Engineer: The target is histidinol-phosphatase from Bacteroidota: MSWTNYHSHTNYCDGTNAPEDYIRKALELEMPVYGFSSHAPVPFFDCKWAMKMDDLEVYCDEIYRLKKKYEDRIEILLGMEVDYIPDKMGPTADFLQTAGLDYAVGSIHFVDSFKSGKGWEIDGPLDVFKKGLHEIFGGNVEAAVRRYYELTREMIVEDCPEIVGHLDKIKMQNVREHFFSEDEKWYRDEVMNTLEVISKSDAIMEVNTRGLYKKRATDTYPSKWILEEALKLDIPVQINSDAHVPTEILGDFETAAGILLDVGYDNCVILVDGEWTEVGLTEDGYDL

The starting minibinder is: GWKELLGMNDEEYEEFNRQFQEIIEFYEKHPSSLSNFLLSFRALIKKMGKKAAKRAAREAREQ

Backbone model:
Amino acid sequence: MSWTNYHSHTNYCDGTNAPEDYIRKALELEMPVYGFSSHAPVPFFDCKWAMKMDDLEVYCDEIYRLKKKYEDRIEILLGMEVDYIPDKMGPTADFLQTAGLDYAVGSIHFVDSFKSGKGWEIDGPLDVFKKGLHEIFGGNVEAAVRRYYELTREMIVEDCPEIVGHLDKIKMQNVREHFFSEDEKWYRDEVMNTLEVISKSDAIMEVNTRGLYKKRATDTYPSKWILEEALKLDIPVQINSDAHVPTEILGDFETAAGILLDVGYDNCVILVDGEWTEVGLTEDGYDL
Amino acid sequence: GWKELLGMNDEEYEEFNRQFQEIIEFYEKHPSSLSNFLLSFRALIKKMGKKAAKRAAREAREQ
């Protein structure tokens, strides 16, 4: 019984360690597969947590070197977490075509832009969230959240990633101040429309554990009720940690597995030997 | 029709029709904008087109 992980960060972006440190930890944990997904460059405005464009080739070469170095012990995968920004970039962007990625995690971190042209980061500091909500959406939280899910649907249709990252991440700010309730009809409708689009695509929905092991959430991304609805739509899922340090790579995987089993999922979909593969889910690992 | 346009075989076309019916049934239960309906349909078209293209490429290699 073991786990896999496909969402993690390195010192090529906002993670703390060189890629090899994550591999050493994965080997200690007896993981058969480990995927890297550092933040892809965002060259359109200042983005301090994303990889510099000049580092893209270096990152890919380093992961490729490590694939070869460890090929007899663990399967290493080259991935990226790619922001979708309409008309500018997304998971299938041209500048990523030559990178030779095994997969992309597609994410919405920016919902429209400030007047300066800087993207509005919705899952950052609370004061930035409030500023963008005021300046871009006139304080209309429903409009902002609807736009977040509209962008998600656009990404899936126009620029479909292998993995849809932390679907409902915009809810993160609700632990700091009350901005919206997930019980609102408009919110549930918006999520359901997004799940329908996912269900008609090739995308896998990530179950992200970072909020749990960071003690910043009481649920996964997405929420348990969203997982219940996703199951009814036969949406494939996988568990990822969004690790930023090597000690985080399996944070709360057993908790996320418990949630999925309680919902009624009995399998996840993972990438192994070049194939997206259904694997049995247990409380203690995948049935590999 | 869509079968010919996307190059689908009989199995793929039957899957396409089943999933299209699912879209209709979903929006009957969850009324929404026409644009959301069309996004779901466009997602299905892209998925089934890629599936048919992959199969055709594999069959060409096996000749």

Analyst: Every structure and effect here comes from comparing computed models of the complex, and none is measured.

Engineer: Is the binder's Arg42→Lys variant predicted to bind more strongly?

Analyst: No, it is predicted to bind about as well, so the starting design stays the parent. Arg42, in helix 3, rests against the target's Val157 and forms a salt bridge with its Glu158. Lysine, also long and positively charged, does both. The binder's Ser40 loses contact with target Glu196, at no apparent cost.

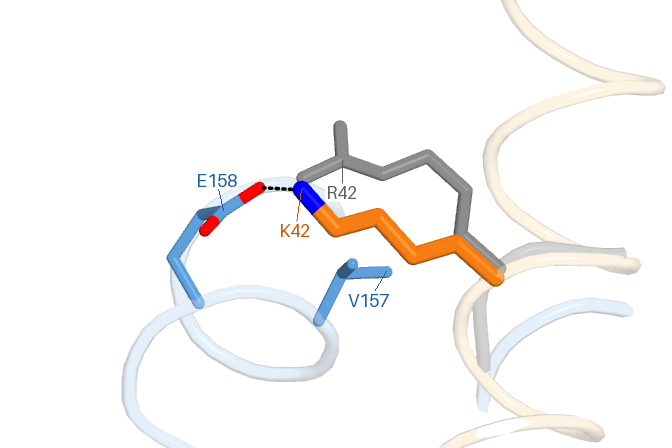
Arg42→Lys, with the old side chain in gray, the new one in orange, and target Val157 and Glu158 in blue. Here and below, any dashes link polar atoms that lie close in one sampled model; some don't hold up in repeat predictions, and the text doesn't count them.

Engineer: Assess whether Gln19→Arg damages binding to the target.

Analyst: It does; predicted binding suffers badly. Gln19, in helix 2, lies against the target's Lys200, whereas the arginine variant cannot be placed reliably on the target. A positive charge beside that lysine may be repelled, though the longer side chain could also simply fit poorly.

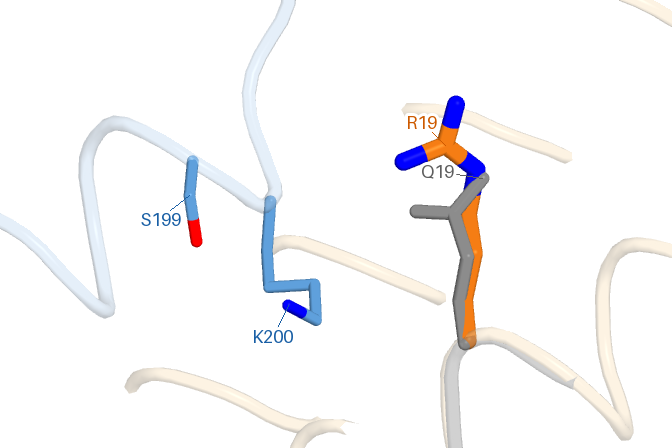
Gln19→Arg laid onto the parent's pose, beside target Ser199 and Lys200.

Engineer: Explain what Glu22→Met does to binding.

Analyst: It is predicted to impair binding severely. Glu22, in helix 2, forms a salt bridge with the target's Lys200. Methionine has similar reach but no charge, and the variant has no dependable binding arrangement. This suggests that the charge pair helps hold helix 2 in position.

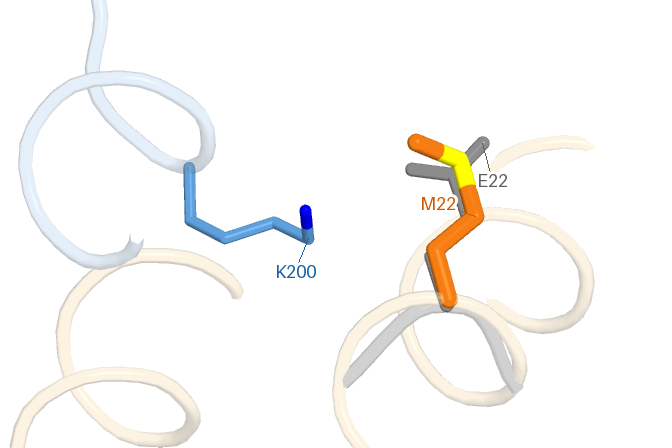
Glu22→Met overlaid on the parent's pose, with target Lys200.

Engineer: Is the Phe26→Leu variant a stronger binder?

Analyst: No, it is predicted to be far weaker. Phe26, in helix 2, presses against the target's Met192 and Glu196, and with leucine the binder's placement becomes uncertain. Leucine is hydrophobic too, so the size and flat face of the ring probably matter.

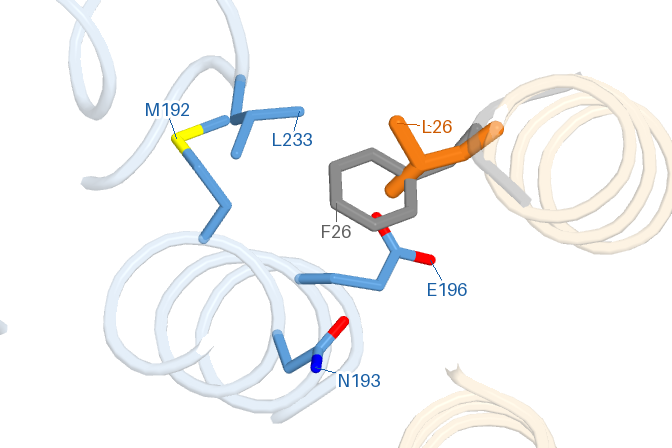
Phe26→Leu laid onto the parent's pose, near target Met192, Asn193, Glu196 and Leu233.

Engineer: Does Leu5→Glu damage binding?

Analyst: It doesn't; predicted binding improves, and this variant becomes the parent. Position 5 is in helix 1, where neither leucine nor glutamate makes steady contact with the target. Elsewhere, the binder's Ser40 stops packing against target Glu196. The contacts don't explain the gain.

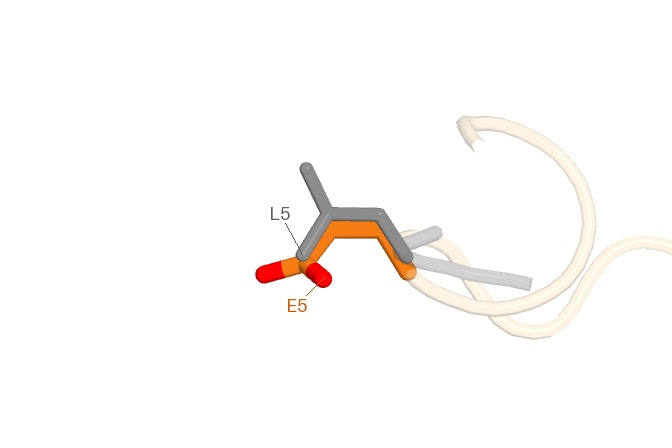
Leu5→Glu, with no target residue near enough to be drawn.

Engineer: What does Pro31→Gly do to the binding of this parent?

Analyst: It greatly enhances predicted binding, and is carried forward alongside Leu5→Glu. Position 31 lies in the loop between helices 2 and 3, and neither residue consistently touches the target. The binder's Tyr27 also loses its contact with target Glu196. Proline restricts the backbone while glycine frees it, so the loop may let the helices settle better, but the contacts don't establish that.

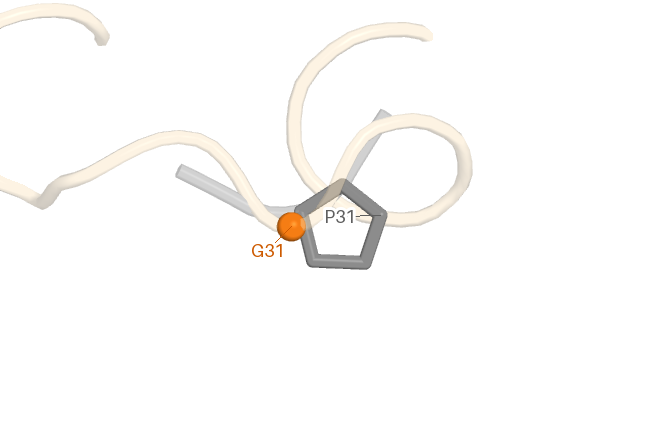
Pro31→Gly, with no target residue within drawing range.

Engineer: Does Ile23→Val make a stronger binder?

Analyst: No, a much weaker one is predicted. Ile23, in helix 2, sits against the target's Lys200. Valine still touches that lysine, but the binder's Lys47 no longer does. Both side chains are branched and hydrophobic, and valine is only a carbon smaller, so the fit around target Lys200 seems to leave little slack.

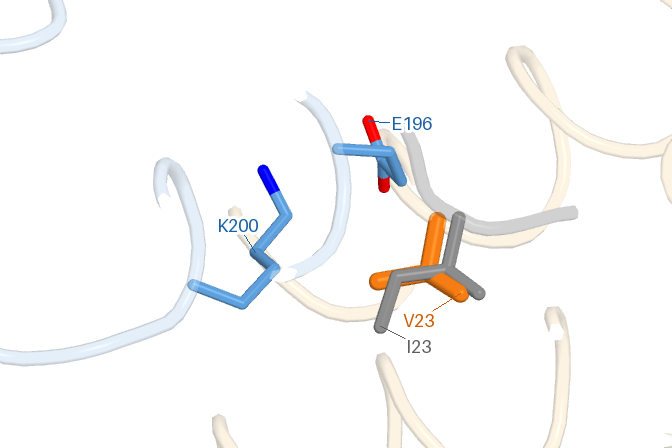
Ile23→Val beside target Glu196 and Lys200.

Engineer: Assess whether Ala43→Ser harms binding.

Analyst: It does; modelled binding suffers greatly. Ala43, in helix 3, nestles against the target's Lys200. Serine keeps that contact and adds hydrogen bonds to the backbone of target Val197, Lys200 and Ser201. Extra hydrogen bonds need not help: a hydroxyl must shed water to enter an interface, and here that cost, or crowding, may outweigh the bonds it makes.

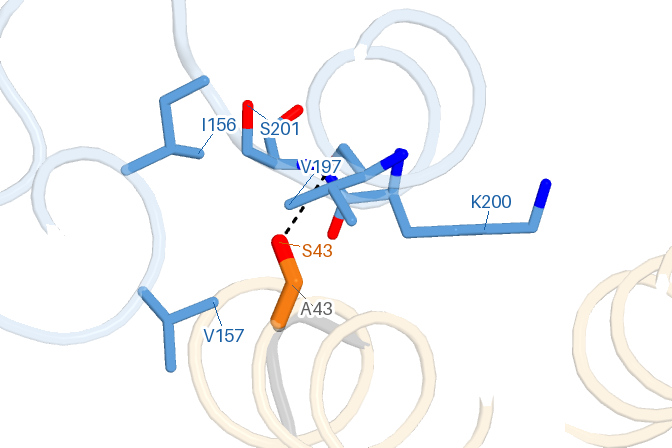
Ala43→Ser among target Ile156, Val157, Val197, Lys200 and Ser201.

Engineer: Explain how Gln19→Ile affects binding.

Analyst: It sharply impairs predicted binding. Glutamine rests on the target's Lys200, while the isoleucine variant finds no convincing position. Isoleucine is uncharged, so repulsion cannot account for both this result and the arginine one. Glutamine's unbranched stem and neutral polar tip may be what suits this spot.

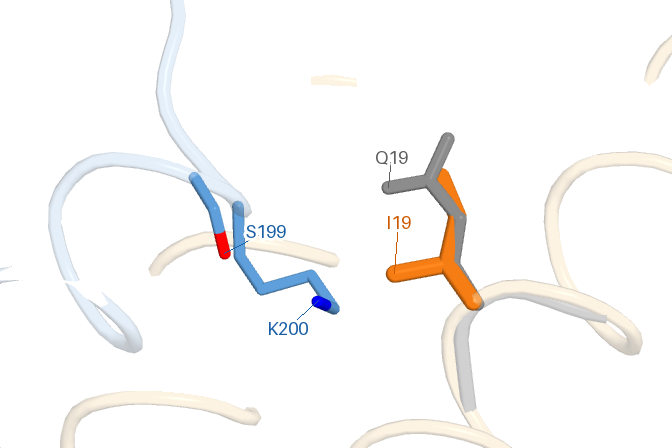
Gln19→Ile superimposed on the parent's pose, with target Ser199 and Lys200.

Engineer: Is the Leu44→His variant a stronger binder?

Analyst: No, it is expected to be far weaker. Leu44, in helix 3, makes a backbone-to-backbone hydrogen bond with the target's Lys200, and histidine preserves it. The binder's Lys54 gains a salt bridge with target Glu275, while its Lys47 comes away from target Lys200. Leucine's hydrophobic side chain may support the local structure in a way that a polar ring cannot.

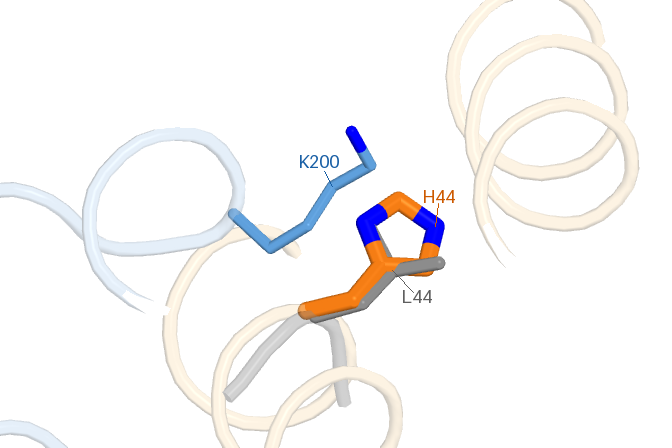
Leu44→His next to target Lys200.

Engineer: Assess whether Leu44→Glu damages binding.

Analyst: It does; predicted binding falls steeply, and the model cannot settle on how the binder sits. Glutamate could in principle make the same backbone bond to the target's Lys200 as leucine. Together with the histidine result, that suggests the side chain matters, perhaps for the binder's own packing.

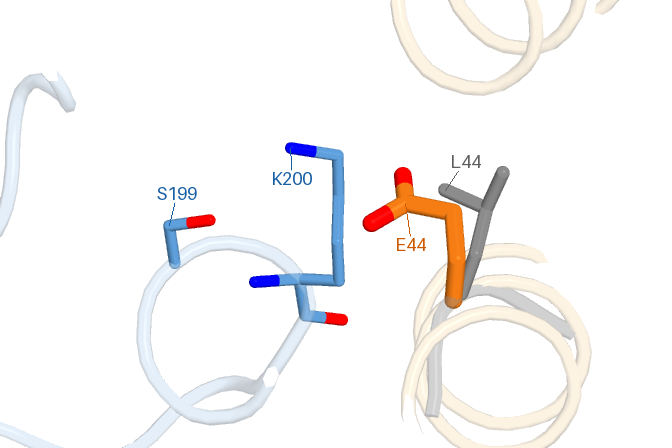
Leu44→Glu laid onto the parent's pose, near target Ser199 and Lys200.

Engineer: Explain what Lys47→Thr does to binding.

Analyst: It leaves predicted binding essentially unchanged, and the parent keeps lysine. Lys47, in helix 3, stretches across the target's Lys200, Ser201 and Asp202. The shorter threonine still touches target Ser201 and forms a hydrogen bond to the backbone of target Lys200, which may make up for the lost packing.

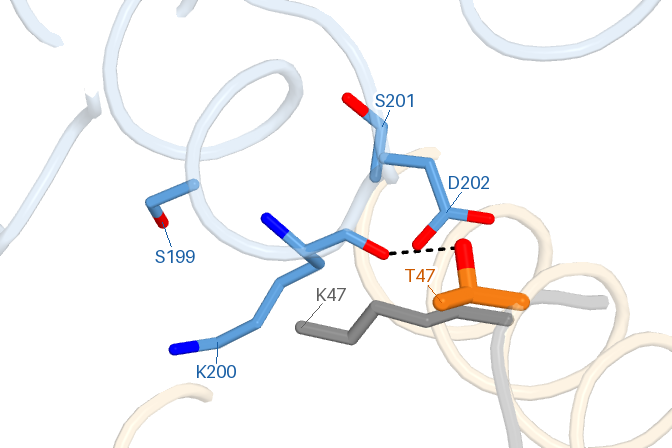
Lys47→Thr alongside target Ser199, Lys200, Ser201 and Asp202.

Engineer: Does the Gln19→Lys variant bind more strongly?

Analyst: No, it is predicted to bind far more weakly. The parent's glutamine lies against the target's Lys200, but no trustworthy complex emerges with lysine. Arginine, isoleucine and lysine all do poorly here, so the likeliest common cause is the loss of glutamine's particular fit, perhaps compounded by repulsion for the positive residues.

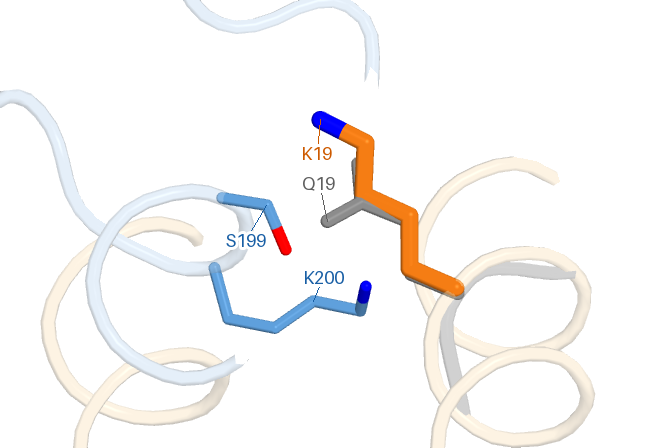
Gln19→Lys overlaid on the parent's pose, beside target Ser199 and Lys200.

Engineer: Does Lys46→Gln damage binding to the target?

Analyst: It doesn't; predicted binding holds steady, and the parent is unchanged. In this parent, Lys46 in helix 3 donates a hydrogen bond to the backbone of the target's Val157. Glutamine makes that bond too, so the charge appears dispensable. The binder's Ala43 also meets target Ser201, and its Lys54 pairs with target Glu275, without a net benefit.

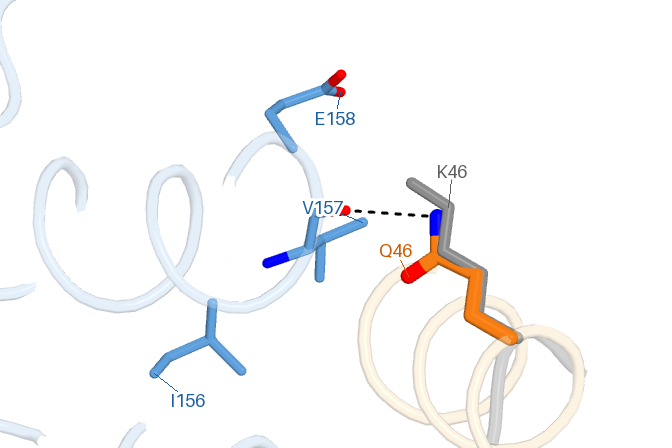
Lys46→Gln near target Ile156, Val157 and Glu158.

Engineer: Explain what Asn36→Val does to binding.

Analyst: It enhances predicted binding, and joins Leu5→Glu + Pro31→Gly in the parent. Asn36, in helix 3, hydrogen-bonds to the target's Arg153 and touches its Asn193, whereas valine packs against both. The binder's Ser32 loses its hydrogen bond to target Asn193, and its Lys54 gains the salt bridge with target Glu275. That bridge also appears in variants that don't improve, so valine's packing is the likelier cause. Even polar target residues have carbon stems on which a small hydrophobic group can rest.

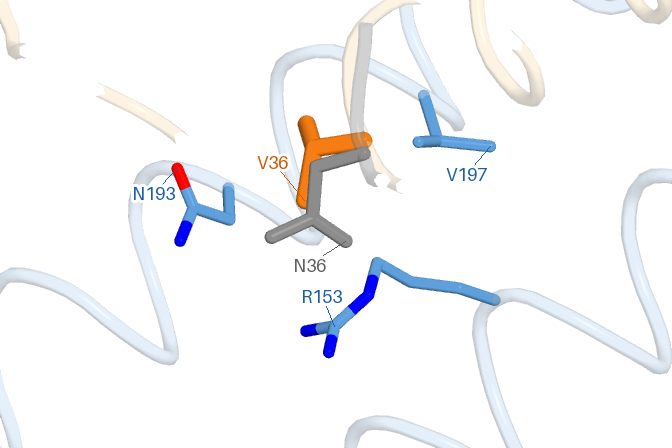
Asn36→Val among target Arg153, Asn193 and Val197.

Engineer: Is the Phe26→Arg variant a stronger binder?

Analyst: No, it is predicted to be much weaker. Phe26 now covers the target's Met192, Asn193 and Glu196, and the arginine variant has no well-defined place on the target. Arginine might seem a natural partner for that glutamate, but like leucine it lacks the aromatic ring that this patch appears to prefer.

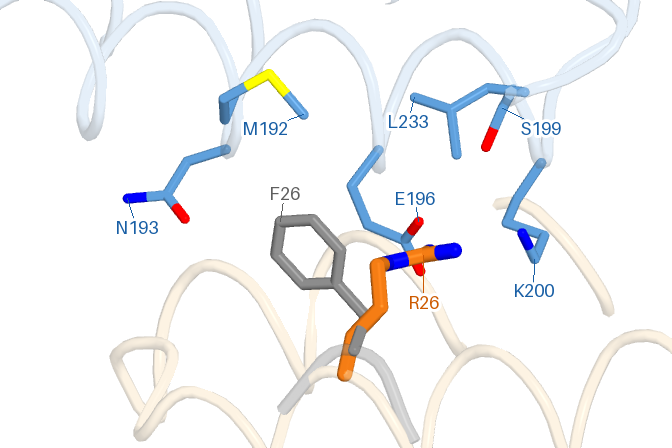
Phe26→Arg laid onto the parent's pose, with target residues including Met192, Asn193, Glu196 and Lys200.

Engineer: Assess whether Ser40→Lys damages binding.

Analyst: It does; predicted binding suffers heavily. Ser40, in helix 3, only grazes the target's Glu196, Val197 and Lys200. With lysine, the binder adopts a different pose, in which the new side chain forms a salt bridge with target Asp273. Probably the original interface has no room for so long a residue, even though serine's contacts there are light.

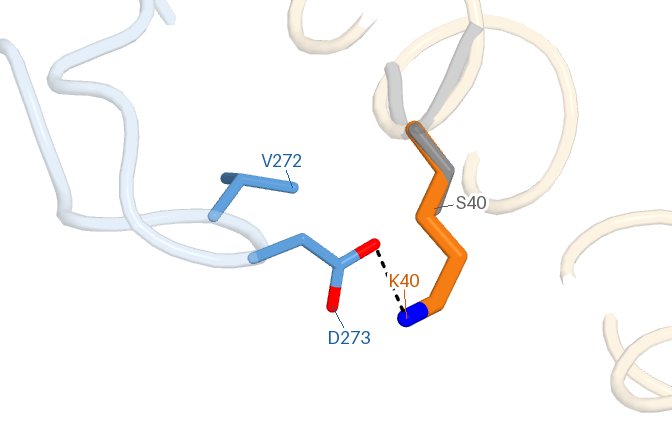
Ser40→Lys with the parent laid onto the variant's pose, near target Val272 and Asp273.

Engineer: Which design is best overall?

Analyst: It is Leu5→Glu + Pro31→Gly + Asn36→Val, which is predicted to bind far better than the starting design and has a confidently modelled interface. Its sequence is: GWKEELGMNDEEYEEFNRQFQEIIEFYEKHGSSLSVFLLSFRALIKKMGKKAAKRAAREAREQ

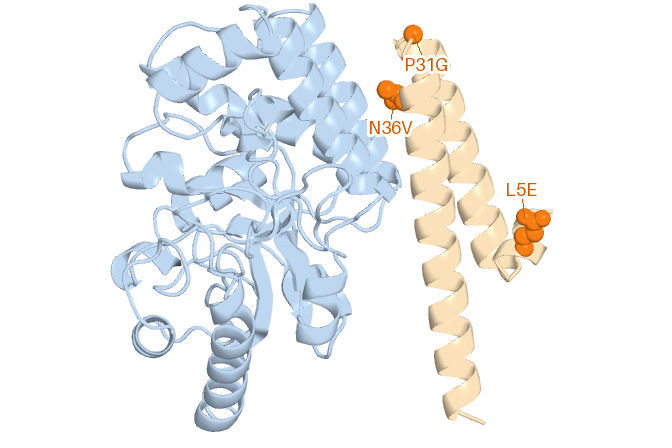
The whole final complex, with the target in pale blue, the binder in pale orange, and the side chains that differ from the start as orange spheres.

Engineer: What does this target want from a binder?

Analyst: The predictions favor a close fit around the target's Lys200. From helix 2, the binder supplies neutral, polar Gln19, negatively charged Glu22 and the full hydrophobic bulk of Ile23. From helix 3, it supplies small, nonpolar Ala43 and hydrophobic Leu44, whose backbone bonds to that lysine's. Nearby, the predictions favor the binder's aromatic Phe26 over target Met192, Asn193 and Glu196, and its compact Val36 against target Arg153 and Asn193.

Other binder positions seem more forgiving: 42 accepts arginine or lysine opposite target Glu158, 46 accepts lysine or glutamine as a hydrogen bond donor, and 47 accepts lysine or threonine. Outside the contact surface, glutamate at 5 and especially glycine at 31 are favored, for reasons the contacts leave open.

In the binder, the predictions argue against positive or branched hydrophobic residues at 19, removing the charge at 22, shrinking 23, giving up the ring at 26, putting a long charged side chain at 40, and making 43 or 44 polar. At this site, they favor preserving the fit over adding a hydrogen bond or salt bridge that disturbs it.